# Reading the interface of a nanobody designed against a HicB antitoxin

The target is a type II toxin-antitoxin system HicB family antitoxin from Acidobacteriota.

Target sequence: MKNHVFNIVVEEDEHEDGRPAFRAYCPALESMGAATWGDTREEAIKHIGEVLHIIVDELSEEGKEIPPDALISSTRSSAVSVSV

Starting nanobody, numbered sequentially rather than by an antibody scheme: QVQLQESGGGLVQAGGSLRLSCAASGRISNFLVVGWYRQAPGKERELVATIYKLGGLNYADSVRGRFTIARDNAKNTVYLQMNSLNPEDTAVYYCNARGSDRSRPGLADYWGQGTQVTVSS

Predicted starting complex, target first:
Amino acid sequence: MKNHVFNIVVEEDEHEDGRPAFRAYCPALESMGAATWGDTREEAIKHIGEVLHIIVDELSEEGKEIPPDALISSTRSSAVSVSV
Amino acid sequence: QVQLQESGGGLVQAGGSLRLSCAASGRISNFLVVGWYRQAPGKERELVATIYKLGGLNYADSVRGRFTIARDNAKNTVYLQMNSLNPEDTAVYYCNARGSDRSRPGLADYWGQGTQVTVSS
């Protein structure tokens, strides 16, 4: 099992009936349907994870890699401070 | 609100073919995954076939090579072509779609009412 950290955006929005909502989406995968809604920020974050899981499953079934720009890369984890 | 309606079930002799249809009231291409499940009397509902938004396919081992799932976006319909049917394929077949839209929080899971397939020996 591989763990991936996705680059997501959470913004204020509304449900179709006008109730307050939060929209969570992955910009790099938005054309593949990587967007969802929650009643709170935390719920929207949980739900986008569920959506992304389905998208990753499809990519795997097709033998395709996750686009690199969809992931929060190792920039933070690979940023080694070089005190020179 | 999305509604799914199955059709195309019926009685067929072993070795025969049927084509099931699942018509959707919402745009079927917007769902992340659409598929067919079946439930025989006294058994749990089981996955038969799925088609993902990008066109990826998955089949249960028991139907691979005999069944074909396809999506027709112009008709807003998903099909299950069932060939070489045998009595063990007898079940109620259900259409399922999963997706997210502004009408509710999170991932929605929609089911049709089912269509009976009966395969006689």

All structures and outcomes here come from computation, not from measurement.

## Design 1

Do L54K and R104E in the starting nanobody leave binding unchanged?

Prediction: No, binding is expected to go down, so the starting design remains the incumbent, the best so far. In CDR2, K54 keeps leucine's contacts with target M32 and E58 and adds a hydrogen bond to the backbone of target S31. In CDR3, E104 gains a backbone hydrogen bond to target W37. Other bonds form nearby, but binder S100 loses its bond to target T36, and binder R102 lets go of target E16. These losses may outweigh the gains.

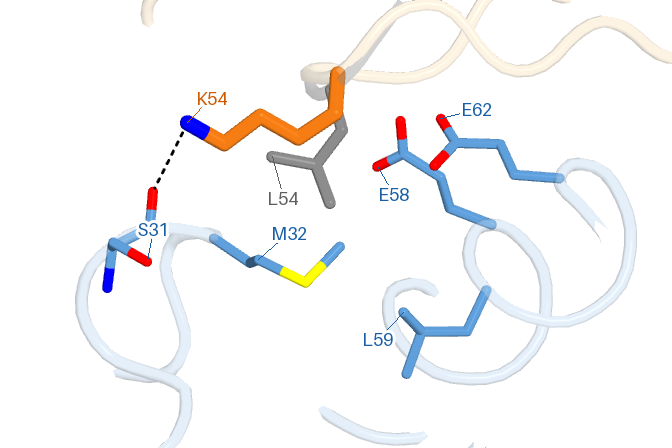
L54K beside target S31, M32 and E58, with the old side chain gray, the new one orange and target residues blue. Dashes in these pictures mark polar contacts in a single prediction; the description keeps to bonds found in a majority of the models.

## Design 2

Should I worry that G55L, S100N, S103F and R104G might wreck binding?

Prediction: Yes, binding is predicted to worsen greatly. In the incumbent, the backbone of G55 hydrogen-bonds to target E58 and S100 bonds to target T36, while binder S103 and R104 only graze the surface. The variant cannot be placed reliably on the target, so the cause is unclear.

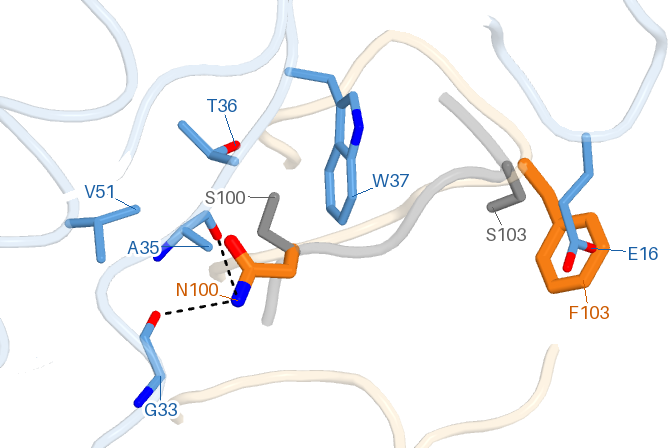
S100N and S103F with target E16, T36 and W37.

## Design 3

If G56F and D101W went into the binder, would the complex be more or less stable?

Prediction: Much less stable, as modelled. Binder G56 makes backbone hydrogen bonds to target E58 and E62, whereas binder D101 hardly meets target W37. No dependable arrangement emerges for the variant. A phenyl ring may be too bulky so close to the target helix, though the tryptophan could also contribute.

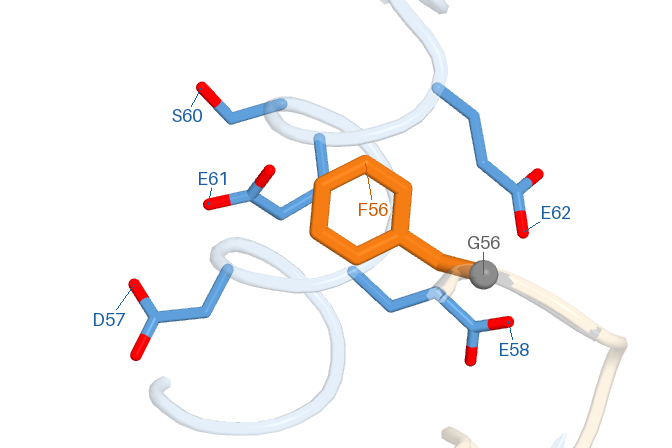
G56F laid onto the incumbent's pose, near target E58, E61 and E62.

## Design 4

Do L32P and G55D leave binding unchanged?

Prediction: No, computed binding falls sharply. In CDR1, L32 rests against target G33 and the hydrophobic helix face of V51, I54 and I55. Proline could shrink that contact, while aspartate at binder position 55 would bring negative charge near target E58. Both explanations are inferences, since the variant's placement is uncertain.

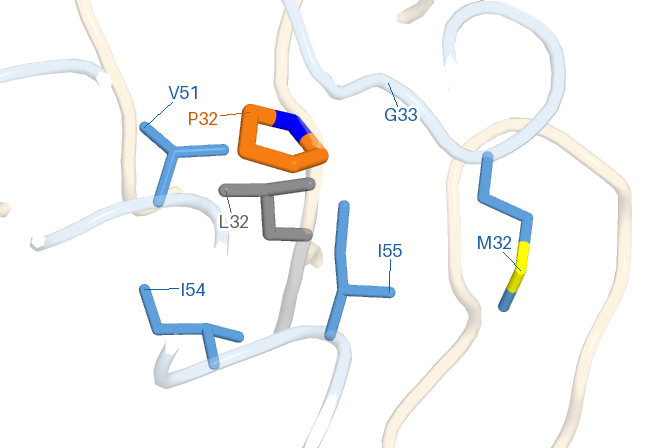
L32P with target G33, V51, I54 and I55.

## Design 5

I'm worried that Y52N and L54R might ruin binding. Should I be?

Prediction: Yes, binding is expected to be far weaker. In CDR2, Y52 lies against target I54 and E58, and binder L54 against target M32 and E58. The more polar replacements may cover this partly nonpolar surface poorly, but there is no trustworthy model of their contacts.

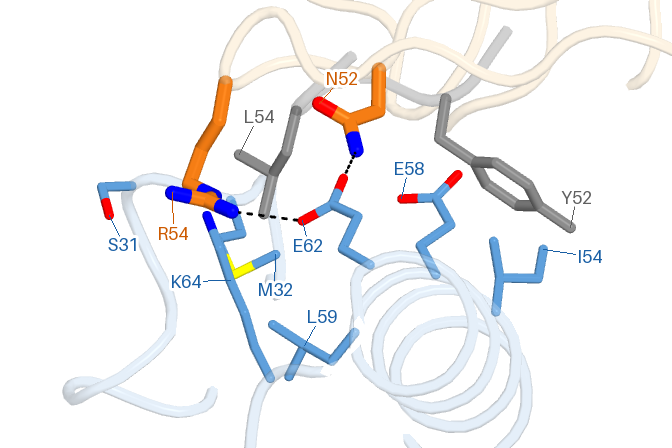
Y52N and L54R with target M32, I54 and E58.

## Design 6

With Y52F, G56R, P105Y and G106D in the binder, would the complex be more or less stable?

Prediction: It is computed to be less stable. The CDR2 substitutions alter residues touching target E58. In CDR3, P105 sits against target H15 and G38, and binder G106 pairs backbone to backbone with target W37. Larger residues might disturb either site, but the new geometry is unresolved.

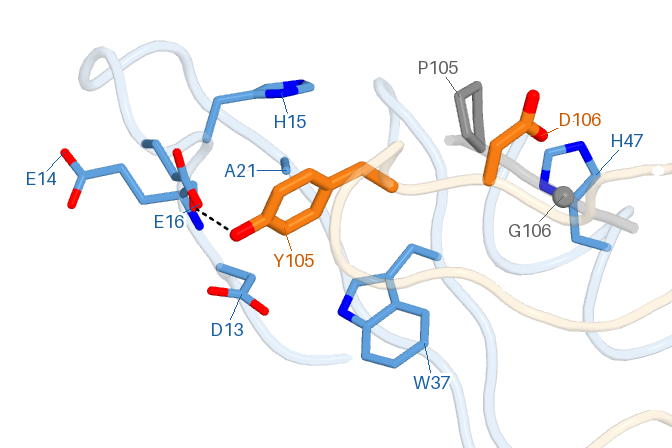
P105Y and G106D with target H15, W37 and H47.

## Design 7

Do L32R, L54R, G55N and D101W leave binding unchanged?

Prediction: No, predicted binding drops steeply. The variant finds no convincing position on the target. Two binder leucines that cover target M32, V51, I54 and I55 become charged, and burying charge against nonpolar side chains is usually costly. The other two substitutions may share the responsibility.

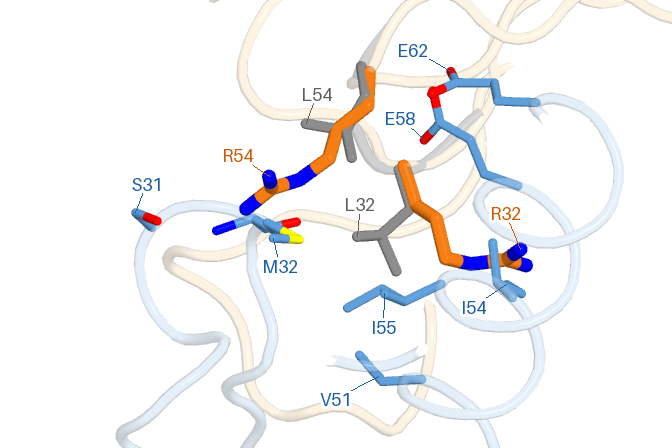
L32R and L54R laid onto the incumbent's pose, near target M32, V51, I54 and I55.

## Design 8

Is there reason to fear that G106A might spoil binding?

Prediction: Yes, binding is predicted to worsen. One added methyl group leaves the complex without a well-defined arrangement. Binder G106 hydrogen-bonds to the backbone of W37 in a target strand, and that close approach may depend on glycine's small size or conformational freedom.

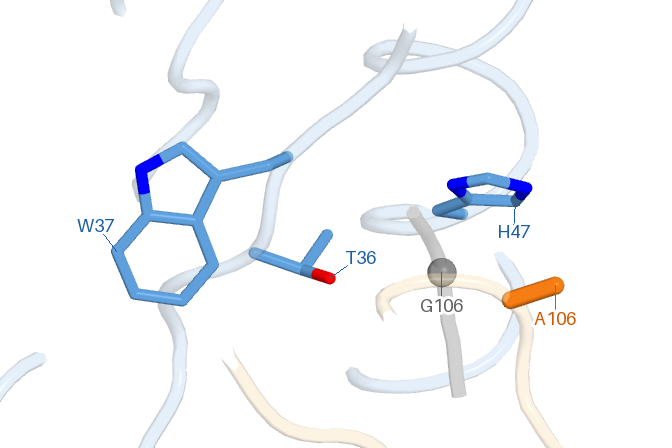
G106A with target T36, W37 and H47.

## Design 9

If the binder carried K53R, G56R, S103P and P105R, would the complex be more or less stable?

Prediction: Far less stable in the model. In the incumbent, K53 and G56 hold target E58 through backbone hydrogen bonds, and P105 meets target H15 and G38. The new contacts cannot be read reliably, but the result suggests that simply adding arginines near acidic patches is not enough.

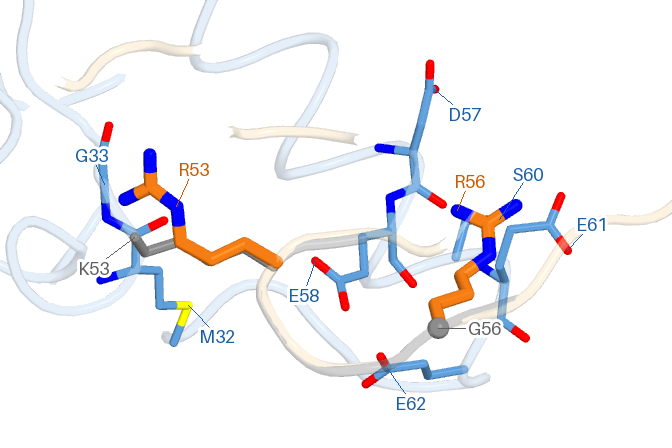
G56R and K53R laid onto the incumbent's pose, near target M32, E58 and E62.

## Design 10

Do L32F and L54V leave binding unchanged?

Prediction: No, modelled binding goes down a long way. Both residues stay hydrophobic, yet no clear binding mode survives. Shape may matter: phenylalanine could crowd target I54 and I55, while the shorter valine could fall short of target M32.

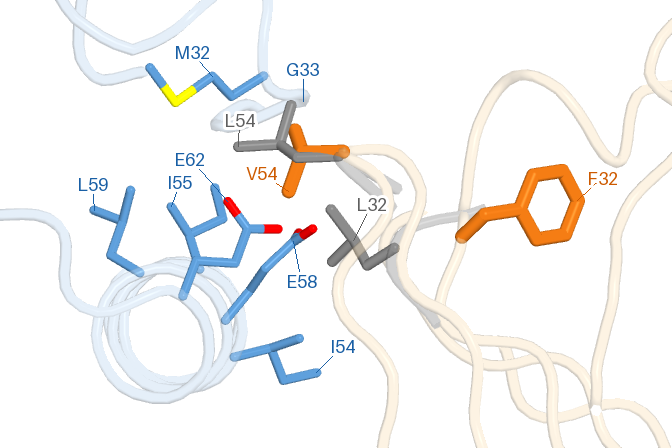
L32F and L54V laid onto the incumbent's pose, near target M32, I54, I55 and E58.

## Design 11

Should I worry that L54Y and R104Q might wreck binding?

Prediction: Yes, binding is expected to weaken. Binder Y54 retains the contacts with target M32 and E58 and bonds to the backbone of target S31, while binder Q104 adds a backbone hydrogen bond to target W37. However, binder L32 slips off target G33 and I55, and binder K53 off target M32. The new bonds apparently do not repay the lost packing.

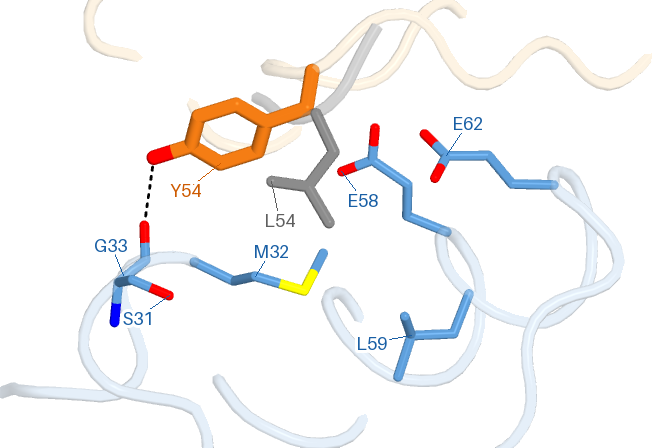
L54Y with target S31, M32 and E58.

## Design 12

If Y52K went into the binder, would the complex be more or less stable?

Prediction: It is computed to be more stable, and this design becomes the incumbent. Lysine gives up tyrosine's contact with target I54, still lies along target E58 and forms a salt bridge with target E61. A long, positively charged side chain plausibly suits this acidic end of the helix.

Elsewhere, binder L54 reaches target E62, and binder Q1 and R102 gain backbone hydrogen bonds to target E16 and H15, respectively. The improvement comes even though binder L32 leaves target V51 and binder G55 and G56 lose their bonds to target E58.

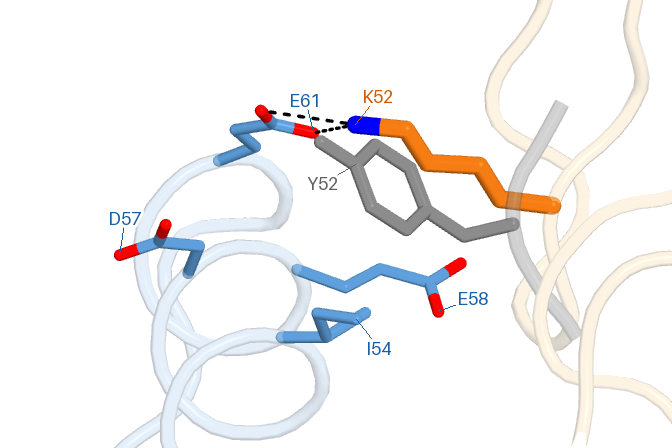
Y52K with target I54, D57, E58 and E61.

## Design 13

Do G56A and R98Y, added on top of Y52K, leave binding unchanged?

Prediction: No, predicted binding goes up, and both are carried forward. Binder G56 only skims the helix in the Y52K design, whereas A56 settles against target E58. In CDR3, R98 has no lasting target contact, and Y98 lightly brushes target I54. Binder L32 also regains target V51, and binder G55 its bond to target E58. A methyl group may fit at position 56 where larger groups do not, but neither substitution is tested alone.

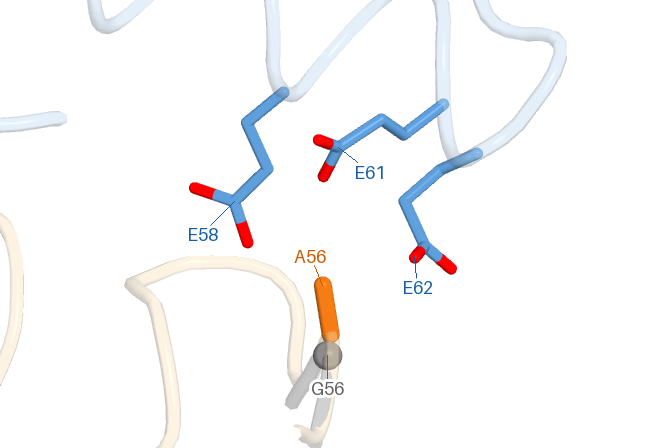
G56A with target E58, E61 and E62.

## Design 14

I'm worried that S100P, R102K, R104A and P105M might ruin binding. Should I be?

Prediction: No, they are expected to enhance it, and all four join the incumbent. Binder P100 trades serine's hydrogen bond to target T36 for packing that spans T36 and V51. Binder K102 makes fewer contacts than arginine but preserves the salt bridge to target D13, the bond to the E14 backbone and the contact with W37. Binder A104 has no steady partner.

Where binder P105 meets only target H15 and G38, M105 also reaches A21, W37 and D39 and makes a backbone hydrogen bond to H47. Binder G106 shifts its bond from target W37 to T36. Broader nonpolar coverage of the target strands may explain the gain, though the credit belongs to the set.

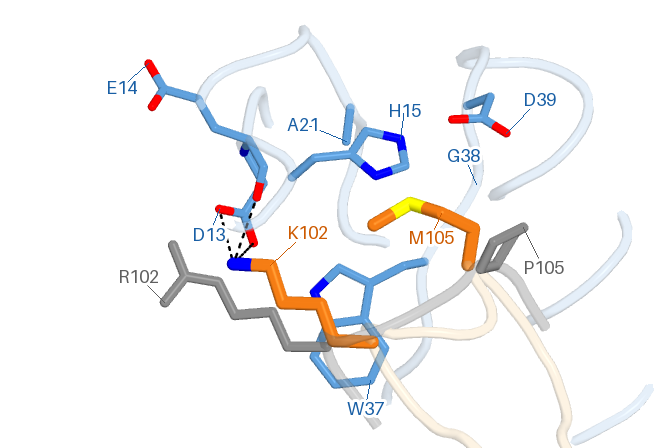
P105M and R102K with target D13, H15, A21 and W37.

## Design 15

With V33T, L54R, D101Y and L107T added, would the complex be more or less stable?

Prediction: Much less stable, as computed. Binder V33 and D101 are marginal contacts, but binder L54 covers target M32, E58 and L59, and binder L107 covers target E50 and V51. Losing the two leucines is a plausible cause, although the variant's structure is too uncertain to confirm it.

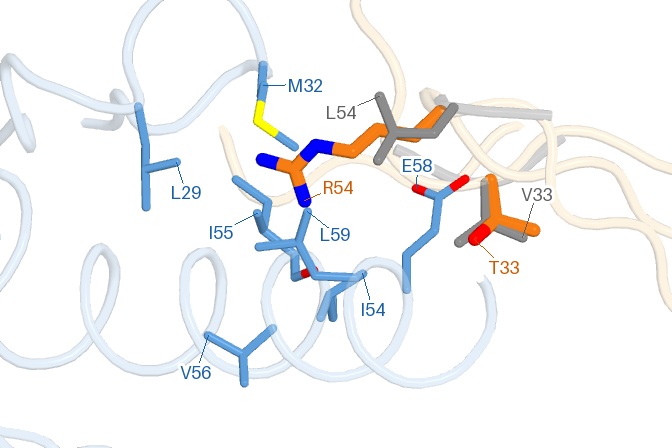
L54R and V33T laid onto the incumbent's pose, near target M32, I54, E58 and L59.

## Design 16

Do Y98F and P100K leave binding unchanged?

Prediction: No, binding is predicted to fall greatly. Binder F98 touches target I54, as Y98 now does in the incumbent. Binder K100, however, exchanges proline's contacts with target T36 and V51 for W37. Binder L32 also loses target I55, and binder L107 loses target E50. The contacts point toward lysine fitting this compact site poorly, without ruling out a cost from Y98F.

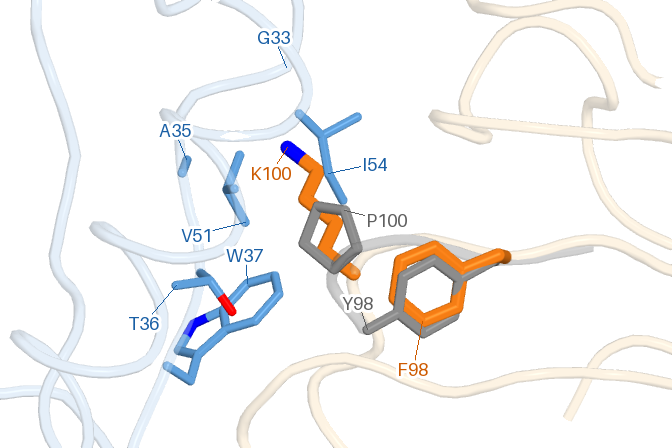
P100K and Y98F with target T36, W37, V51 and I54.

## Design 17

Is there reason to fear that Y98K, P100D, M105I and L107G might spoil binding?

Prediction: Yes, modelled binding is far worse. No reliable complex emerges. The substitutions would put charges near target I54 and V51, swap methionine's reach across the strands for a branched side chain, and remove the leucine covering target E50 and V51. Any of these could hurt.

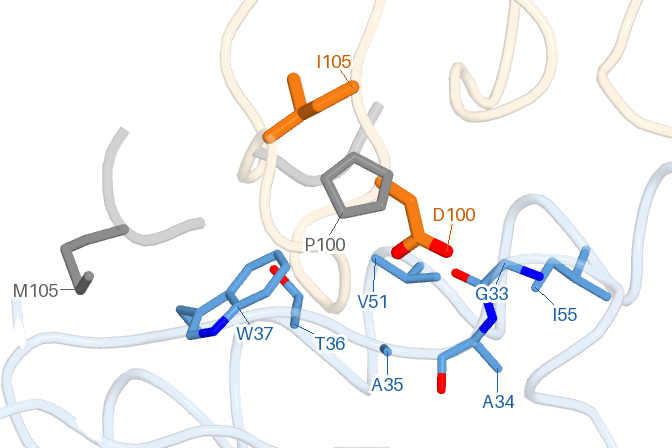
M105I and P100D laid onto the incumbent's pose, near target T36, W37 and V51.

## Design 18

If K53R, P100N, K102Y and L107T went into the binder, would the complex be more or less stable?

Prediction: It is expected to be less stable. Binder R53, N100 and Y102 all add hydrogen bonds to the target backbone. Yet Y102 gives up the salt bridge to target D13, N100 no longer meets target V51, and binder T107 scarcely reaches target E50 and V51. Binder L32 loses target I55 too. Extra hydrogen bonds seem a poor exchange for packing and charge pairing.

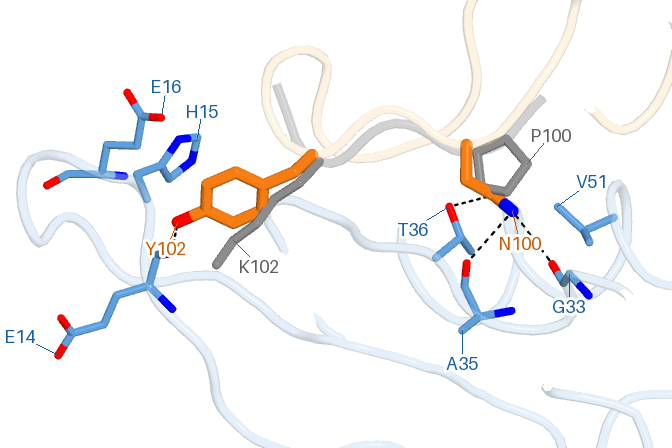
P100N and K102Y with target E14, E16, G33, A35 and T36.

## Design 19

Does K53Y leave binding unchanged?

Prediction: No, computed binding goes down. Tyrosine keeps lysine's contact with target M32 and its backbone hydrogen bond to target E58, and adds a bond to the backbone of target S31. These contacts do not explain the decline.

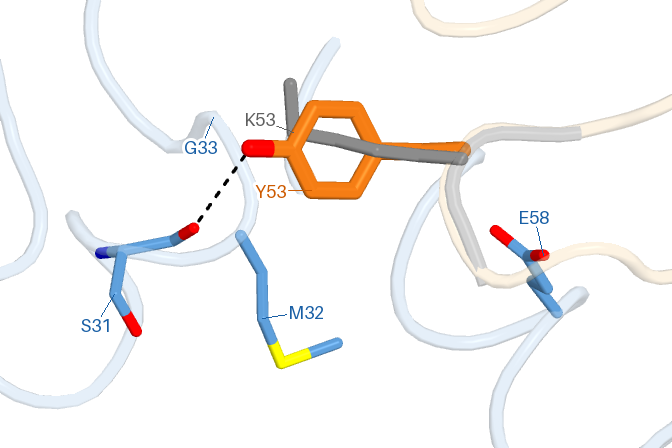
K53Y with target S31, M32, G33 and E58.

## What this target wants from a binder

The best overall is design 14, which carries Y52K, G56A, R98Y, S100P, R102K, R104A and P105M. Its interface is modelled with confidence, and it is predicted to bind far better than the start.

Final sequence: QVQLQESGGGLVQAGGSLRLSCAASGRISNFLVVGWYRQAPGKERELVATIKKLGALNYADSVRGRFTIARDNAKNTVYLQMNSLNPEDTAVYYCNAYGPDKSAMGLADYWGQGTQVTVSS

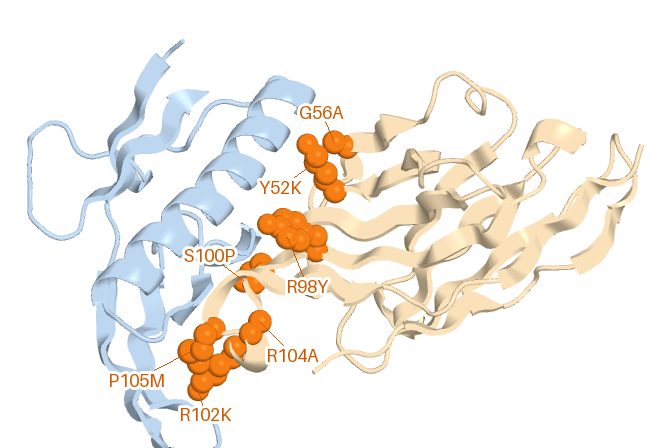
The whole final complex, with the target pale blue, the binder pale orange and side chains that differ from the start as orange spheres.

On the target's hydrophobic helix face and its surroundings, the predictions favor closely fitted, largely nonpolar side chains. Binder L32 covers target V51, I54 and I55, binder L54 covers target M32 and L59, and binder L107 covers target E50 and V51. Compact P100 and aromatic Y98 complete the binder's side of this patch.

At the acidic end of the helix, they favor lysine at binder position 52, paired with target E61, the only gain traced to a single substitution. Binder residues 53 to 56 hold target E58 through backbone hydrogen bonds, with lysine preferred at 53, glycine at 55 and a small residue, alanine, at 56.

Along the target strands, they favor a positive charge at binder position 102 for target D13, a flexible methionine at 105 for the surface around target W37, and glycine at 106, where even alanine lowers predicted binding.

The predictions argue against replacing the three leucines, putting bulky residues at binder positions 55 or 56, placing a charge at 100, or sacrificing packing for hydrogen bonds. Most of these cautions rest on combined substitutions, so the cost of each alone remains uncertain.